Designing a nanobody against a Shewanella DUF413 protein

Our target was a DUF413 domain-containing protein from Shewanella. The site was a stretch of helix and the loops around it, offering a mixture of hydrophobic side chains, charges and exposed backbone. Every structure and outcome here came from a model's prediction, and none from an experiment.

The target sequence was: MSNLKFRLSASHFYDDANFPRGFNRCGEFTRVQAELLTLYGLNMRALAAGMLLAENEEEQHFINVVNGIEAANTLIEFTWLKYMSLVTTPKRFFSLSGERNLSKQPALMPSSEY

The starting nanobody was: QVQLVEYGGGSVQAGGYLRLSCVASGSGSIIDLMGWYRQAPGKERELVASIDILGRTNYADSVKGRFTISRDNAKNTVYLQMNSLKPEDTAVYYCAALVGGPFNGEYWGQGTQVTVSS

Backbone model:
């Protein structure tokens, strides 16, 4: 909980669809990074999506990093960028609901191949 | 799944007022952030006002002092009182929510037109 100026989210963030055992049990985040996602992740998402305006320079820098304007240099920024890469990279399936219906969801079935 | 429905849009003369409301339904999940966003023709969508479950508010500079956001947490409903409306407030207004828990994600309404005539 350092002296971060980044606003604490009002609720805990978790992503059961992509991380069914939580952030700290997926092997991709340190314990500190998983805690940052849990405590700040809703506000990270809100700032990244333009749903919340920055209140301070730390939050503005985060927005600039997410938009590709500045390089990441804080643990919050590295953590969010890693989270986004993990949830957006695994596969590209249909972005339209009609195409999803045509696919009939074999790609959404849990797979033990990995 | 969370669904958002906007009410209260319409046409008014400059200097008038409107009150928008947005009801969120679906799961019993915690809705952390609710807000109003607007998009005028040819412009990008912008924040108008947001309010979190703790009552912390965030306003665009262009609406401060004229618009007031509030919410009823028991009803998962957010309101926008828009006073002293100007033609530049003309836009489609979208309700949005950020939800934590099993249905975490960003949810958007379909939008309601607000038109302010001079």
């Amino acid at each position: 909980m350092s002296n971060l100026k980044f606003r604490l989210s009002a609720s805990h963030f978790y992503d059961d669809a992509n991380f069914p055992r939580g952030f700290n049990r997926c092997g991709e985040f340190t314990r500190v990074q998983a805690e940052l996602l849990t405590l700040y992740g809703l506000n990270m998402r809100a700032l990244a999506a333009g749903m919340l305006l920055a209140e301070n320079e730390e939050e503005q820098h985060f927005i600039n990093v997410v938009n590709g304007i500045e390089a990441a240099n804080t643990l919050i920024e590295f953590t969010w960028l890693k989270y986004m890469s993990l949830v957006t990279t695994p596969k590209r399936f249909f972005s339209l609901s009609g195409e999803r219906n045509l696919s009939k969801q074999p790609a959404l079935m849990p797979s033990s191949e990995y | 799944q969370v669904q958002l429905v906007e009410y209260g849009g319409g046409s008014v003369q400059a200097g008038g007022y409107l009150r928008l409301s947005c009801v969120a339904s679906g799961s019993g999940s915690i809705i952390d952030l609710m807000g109003w966003y607007r998009q005028a023709p040819g412009k990008e969508r912008e924040l108008v006002a947001s309010i979190d479950i703790l009552g912390r508010t965030n306003y665009a500079d262009s609406v401060k002092g004229r618009f007031t956001i509030s919410r009823d947490n028991a009803k998962n409903t957010v309101y926008l009182q828009m006073n002293s409306l100007k033609p530049e407030d003309t836009a489609v207004y979208y309700c949005a929510a950020l939800v934590g828990g099993p249905f975490n994600g960003e949810y958007w309404g379909q939008g309601t037109q607000v038109t302010v005539s001079s």

Numbering runs sequentially along each chain, without an antibody scheme. At the start, the binder's CDR1 lay against target Leu42 and Met51, while CDR2 reached target Leu8, Ala10, Leu52 and Leu53. CDR3 covered the target helix at Leu42, Arg45 and Ala46 and extended to Tyr14 and Met51. The binder's framework also took part, through Tyr37 and Leu47. Each trial was built on the best design so far, which we call the reference, and compared with it.

Trial 1. Mutating Leu98 to Tyr, in CDR3, made the design rank far worse. The leucine had rested on target Leu42, Arg45 and Ala46, but with tyrosine the nanobody could not be placed with confidence. A longer, polar-tipped ring probably fitted poorly against this helix. Leucine stayed.

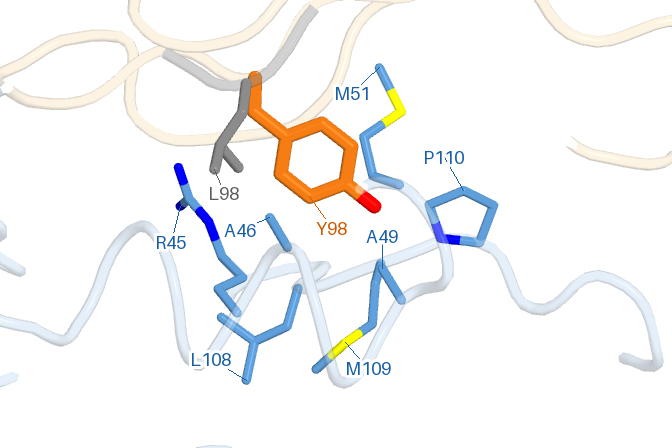
Leu98 to Tyr, with the old side chain gray, the new one orange, and target residues including Arg45, Ala46 and Met51 blue. Dashes in these pictures mark polar contacts in a single prediction; the text counts only contacts that most of the models share.

Trial 2. With Gly105 to Ser, also in CDR3, the ranking was about the same. Both residues only grazed target Arg45, so the added hydroxyl apparently had little to do. The reference kept its glycine.

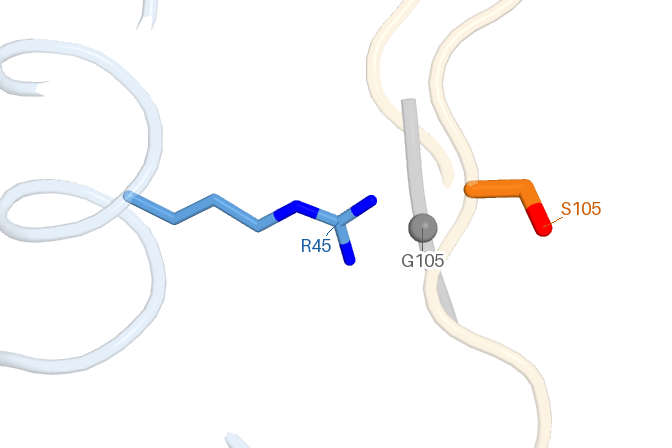
Gly105 to Ser, beside target Arg45.

Trial 3. Next door, Glu106 to Leu ranked worse. Glutamate had formed a salt bridge with target Arg45 and lain against Met51, whereas leucine merely brushed these and Ala49. Binder Tyr37 gained hydrogen bonds to the target backbone and Leu47 reached target Met51, but binder Leu98 lost target Leu42. The gains seemingly could not make up for the missing charge pair, and the mutation was dropped.

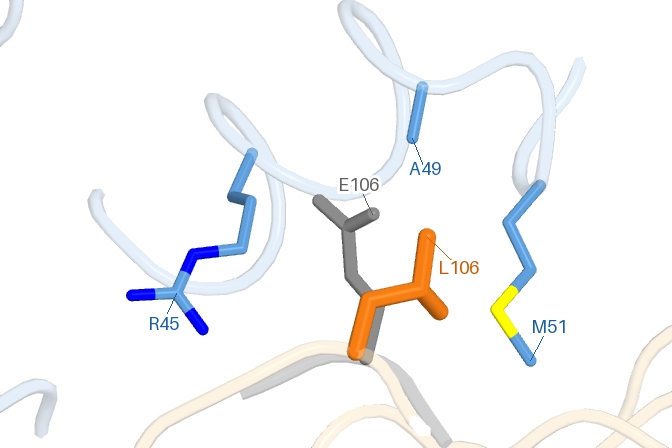
Glu106 to Leu, with target Arg45, Ala49 and Met51.

Trial 4. In CDR2, Asp52 to Val ranked far worse and was discarded. Aspartate had sat against target Ala10, and the variant gave no reliable complex. That contact did not explain so large a drop, since valine would ordinarily suit an alanine neighbour.

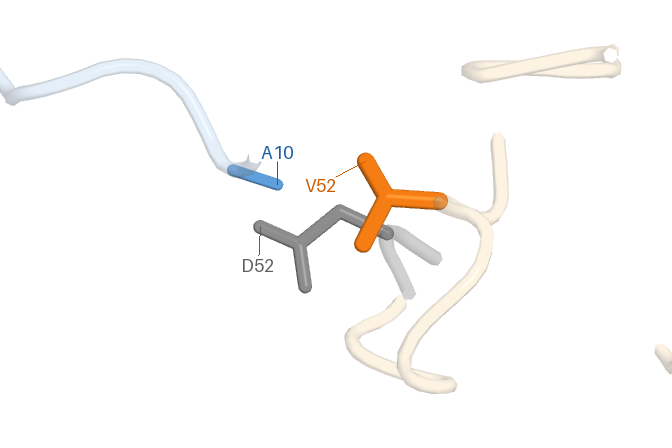
Asp52 to Val, next to target Ala10.

Trial 5. Changing Gly101 to Phe, in CDR3, produced a design that ranked better. Glycine had hardly reached target Tyr14, while the new ring lay against both Tyr14 and Asp16. It probably covered loop surface that had gone unused. This design became the reference.

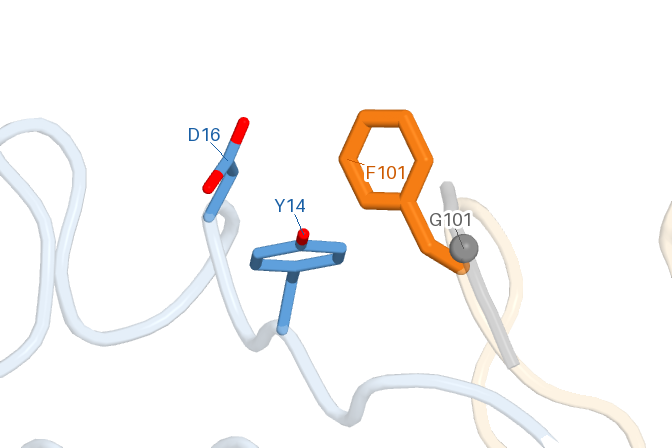
Gly101 to Phe, with target Tyr14 and Asp16.

Trial 6. Leu33 to Arg, in CDR1, ranked far worse. Like leucine, arginine contacted target Met51 and Leu52, and nearby binder residues gained contacts with that loop. However, binder Glu106 lost its salt bridge to target Arg45, and binder Asp52 and Leu98 came away from target Ala10 and Leu42, respectively. A charge on this hydrophobic patch may have shifted the whole interface. Leucine was retained.

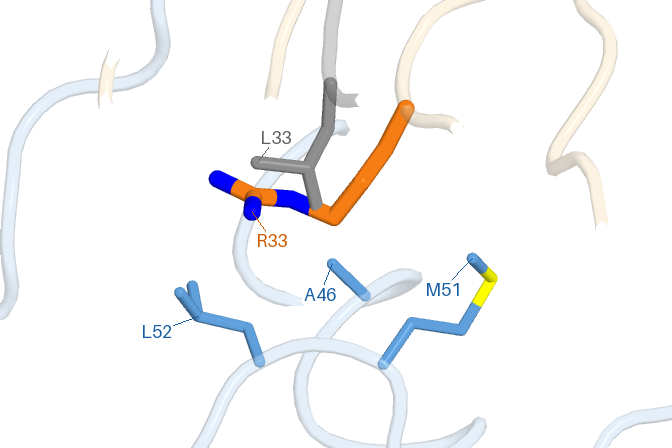
Leu33 to Arg, among target Ala46, Met51 and Leu52.

Trial 7. Back in CDR3, Leu98 to Arg ranked far worse and was set aside. Leucine's packing against target Leu42, Arg45, Ala46 and Met51 gave way to an uncertain placement of the binder. A long, positive side chain presumably suited neither the nonpolar surface nor the neighbouring target arginine.

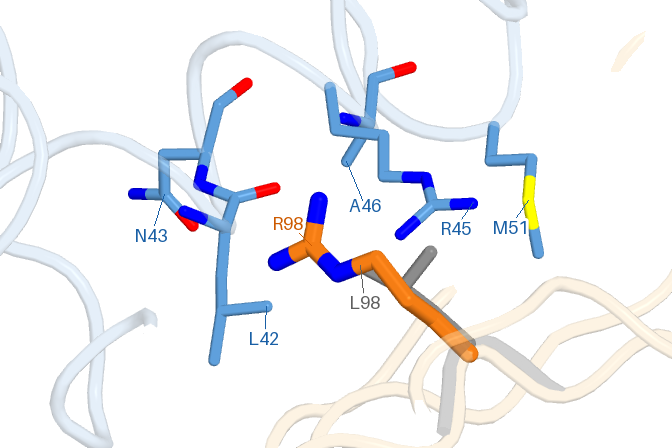
Leu98 to Arg, laid onto the reference's pose, near target Leu42, Arg45, Ala46 and Met51.

Trial 8. Three mutations came together, Leu33 to Tyr in CDR1 with Leu98 to Tyr and Asn104 to Thr in CDR3, and the design ranked far worse. The leucines had covered the target helix, Met51 and Leu52, and the asparagine had hydrogen-bonded to the backbone of target Tyr14. Now no convincing arrangement emerged. Tyr98 alone may have been enough, given the first trial, so the other two could not be judged. None was kept.

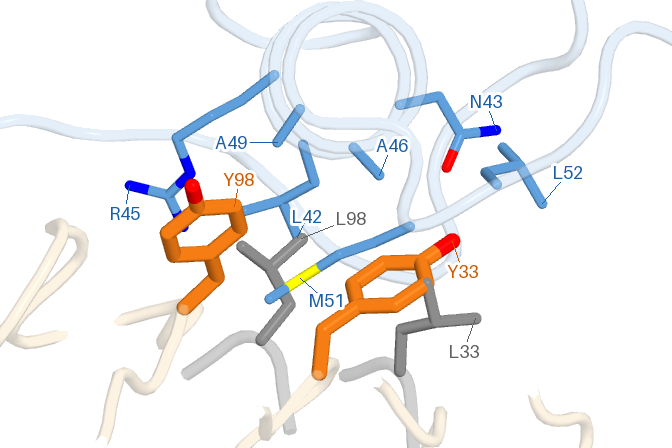
Leu98 to Tyr and Leu33 to Tyr, with target residues including Leu42, Arg45, Met51 and Leu52.

Trial 9. The design ranked far worse with Ser50 to Trp, in CDR2. Serine had only lightly touched target Met51 and Leu52, yet tryptophan left the complex poorly defined. Light contact, it seemed, did not imply room for a double ring. Serine remained.

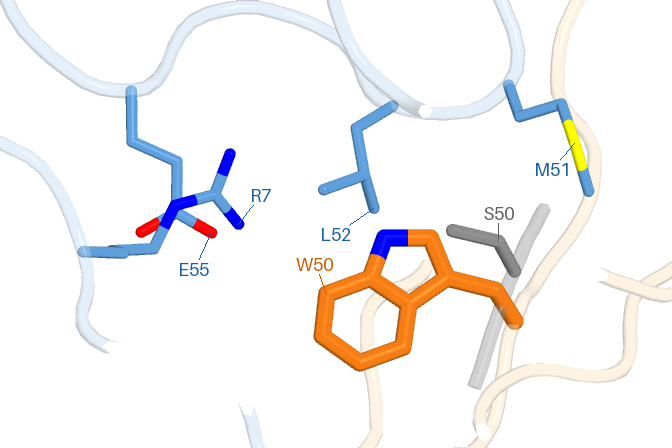
Ser50 to Trp, near target Arg7, Met51, Leu52 and Glu55.

Trial 10. Glu106 to Trp, in CDR3, also ranked far worse. Glutamate had paired with target Arg45 and rested against Ala49 and Met51, while the variant had no dependable position on the target. As with leucine here, losing the negative charge probably hurt, and bulk may have added to the cost. The reference stood.

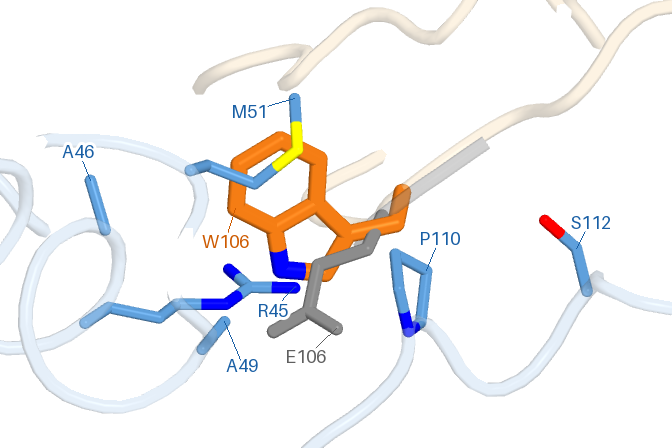
Glu106 to Trp, with target residues including Arg45, Ala49 and Met51.

Trial 11. Mutating Arg56 to Trp, in CDR2, gave a far worse ranking. Arginine had hydrogen-bonded to the backbone of target Leu8, and no trustworthy complex was predicted with tryptophan. A rigid ring was probably a poor substitute for a long, flexible donor, and arginine was kept.

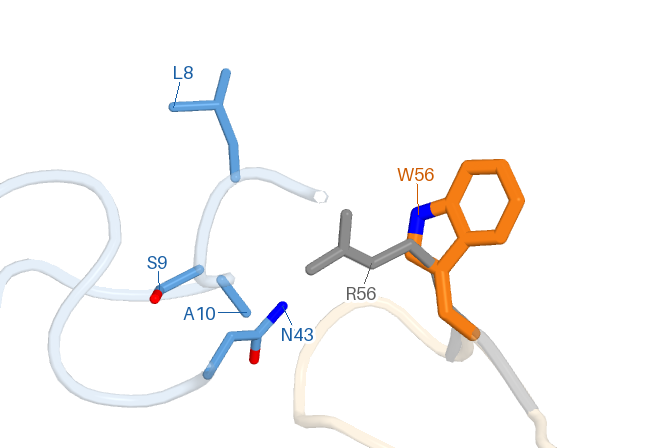
Arg56 to Trp, laid onto the reference's pose, beside target Leu8, Ser9, Ala10 and Asn43.

Trial 12. Phe101 to Arg, in CDR3, ranked better. Arginine preserved the packing against target Tyr14 and turned the contact with Asp16 into a salt bridge. Binder Asn104 also gained contact with target Phe13 and a hydrogen bond to Arg45. Phenylalanine had apparently supplied the reach that glycine lacked, and arginine added a complementary charge. It was carried forward.

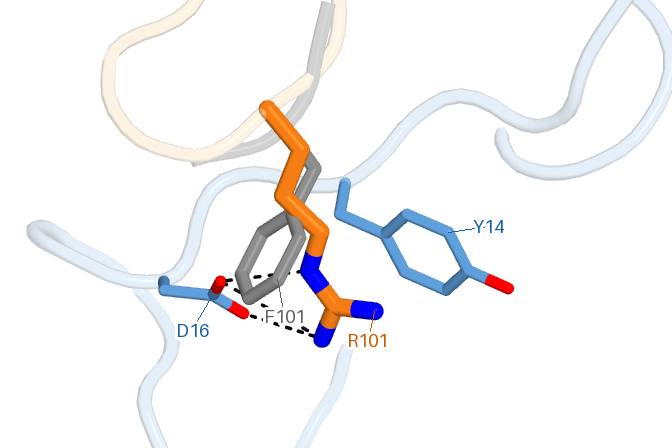
Phe101 to Arg, with target Tyr14 and Asp16.

Trial 13. Together, Leu33 to Phe in CDR1, Ile53 to Leu in CDR2 and Val99 to Ala in CDR3 ranked better. Phe33 kept leucine's contacts with target Met51 and Leu52 and extended to Leu42 and Ala46. The binder's new Leu53 only skimmed target Ala10 and Ser11, where isoleucine had sat against Ala10. Valine had grazed target Leu42, whereas Ala99 hydrogen-bonded through its backbone to target Arg45. Binder Asp32 traded hydrogen bonds with target Ser11 for a salt bridge to that same arginine. The framework gained contacts with target Gly50 and Met51, although binder Leu98 lost target Leu42. No single mutation could take the credit, and all three entered the reference.

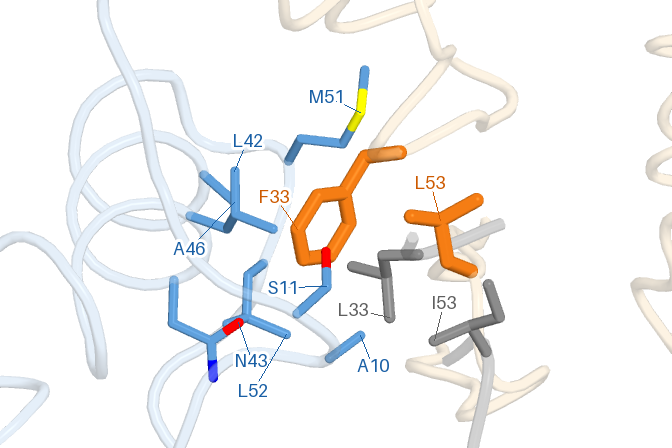
Leu33 to Phe and Ile53 to Leu, with target residues including Ala10, Leu42, Ala46 and Met51.

Trial 14. With Phe33 to Ile, in CDR1, the design ranked far worse. Isoleucine still met target Ala46, Met51 and Leu52 but missed Leu42, while binder Ala96 gained contact with target Met51. The ring probably spanned this patch as neither isoleucine nor leucine could, although the contacts only partly explained the size of the drop. Phenylalanine stayed.

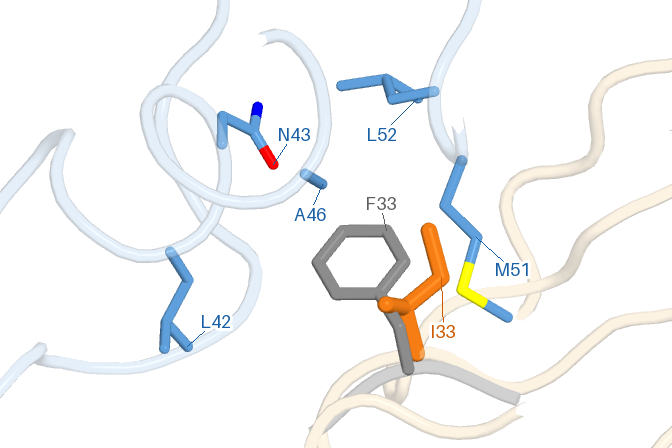
Phe33 to Ile, among target Leu42, Asn43, Ala46, Met51 and Leu52.

Trial 15. Asn104 to Gly, in CDR3, ranked worse and was not adopted. The hydrogen bond to the backbone of target Tyr14 disappeared, and glycine made no consistent contact in its place. Asparagine's amide likely helped tether CDR3 to this target loop.

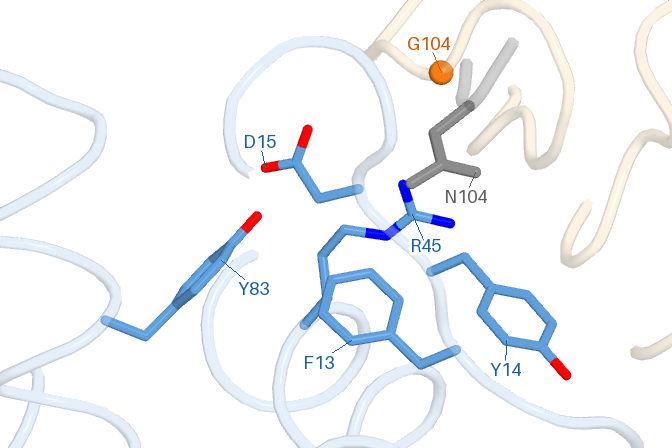
Asn104 to Gly, near target Phe13, Tyr14, Asp15, Arg45 and Tyr83.

Trial 16. The combination of Leu54 to Met and Arg56 to Lys in CDR2 with Gly100 to Gln in CDR3 ranked worse. Methionine lay against target Ala10, as leucine had. Lysine gave up the backbone bond to target Leu8 and paired with target Glu55, but sat near the like charge of target Arg7. Where glycine had just brushed target Arg45, glutamine bonded to the backbone of target His12 and Tyr14 and packed against Phe13, Tyr14 and Leu42. Despite some further gains, binder Asp32 lost its salt bridge and binder Tyr37 its bonds to target Gly50 and Met51. The losses may have outweighed the new contacts, though the mutations could not be separated. The reference was unchanged.

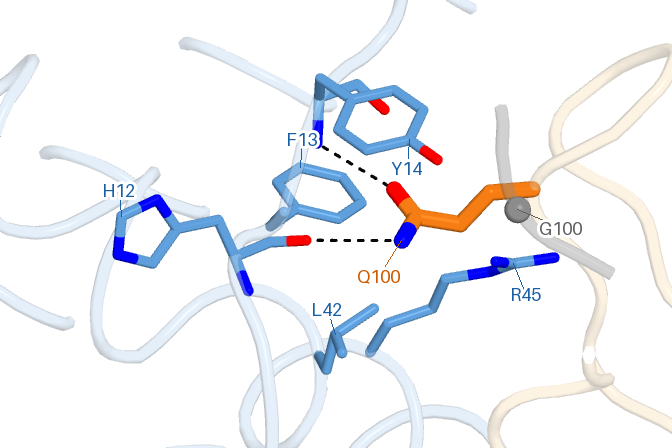
Gly100 to Gln, with target His12, Phe13, Tyr14, Leu42 and Arg45.

The best design overall was the one from trial 13, carrying Leu33 to Phe, Ile53 to Leu, Val99 to Ala and Gly101 to Arg. It ranked far better than the start, and its interface was predicted with confidence.

Its sequence was: QVQLVEYGGGSVQAGGYLRLSCVASGSGSIIDFMGWYRQAPGKERELVASIDLLGRTNYADSVKGRFTISRDNAKNTVYLQMNSLKPEDTAVYYCAALAGRPFNGEYWGQGTQVTVSS

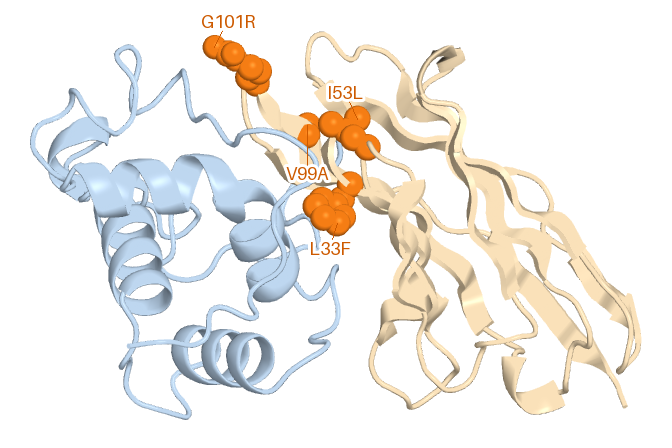
The final complex, with the target pale blue, the binder pale orange, and side chains that differ from the start as orange spheres.

So what did this target want from a binder? The predictions favored a closely fitted hydrophobic centre, with binder Phe33 and Leu98 over the patch around target Leu42, Ala46 and Met51, supported by framework Tyr37 and Leu47. Around it, they favored a long, positive side chain at binder position 101 for target Tyr14 and Asp16, and hydrogen bonds from binder Arg56 and Asn104 to exposed target backbone. Target Arg45 was met by binder Asp32 and the backbone of Ala99. Binder Asp52 and Glu106 were worth keeping, although the glutamate was no longer among the main final contacts. The changes to avoid were tyrosine or arginine at binder position 98, arginine or isoleucine at 33, tryptophan at 50, 56 or 106, and removal of the side chain at 104.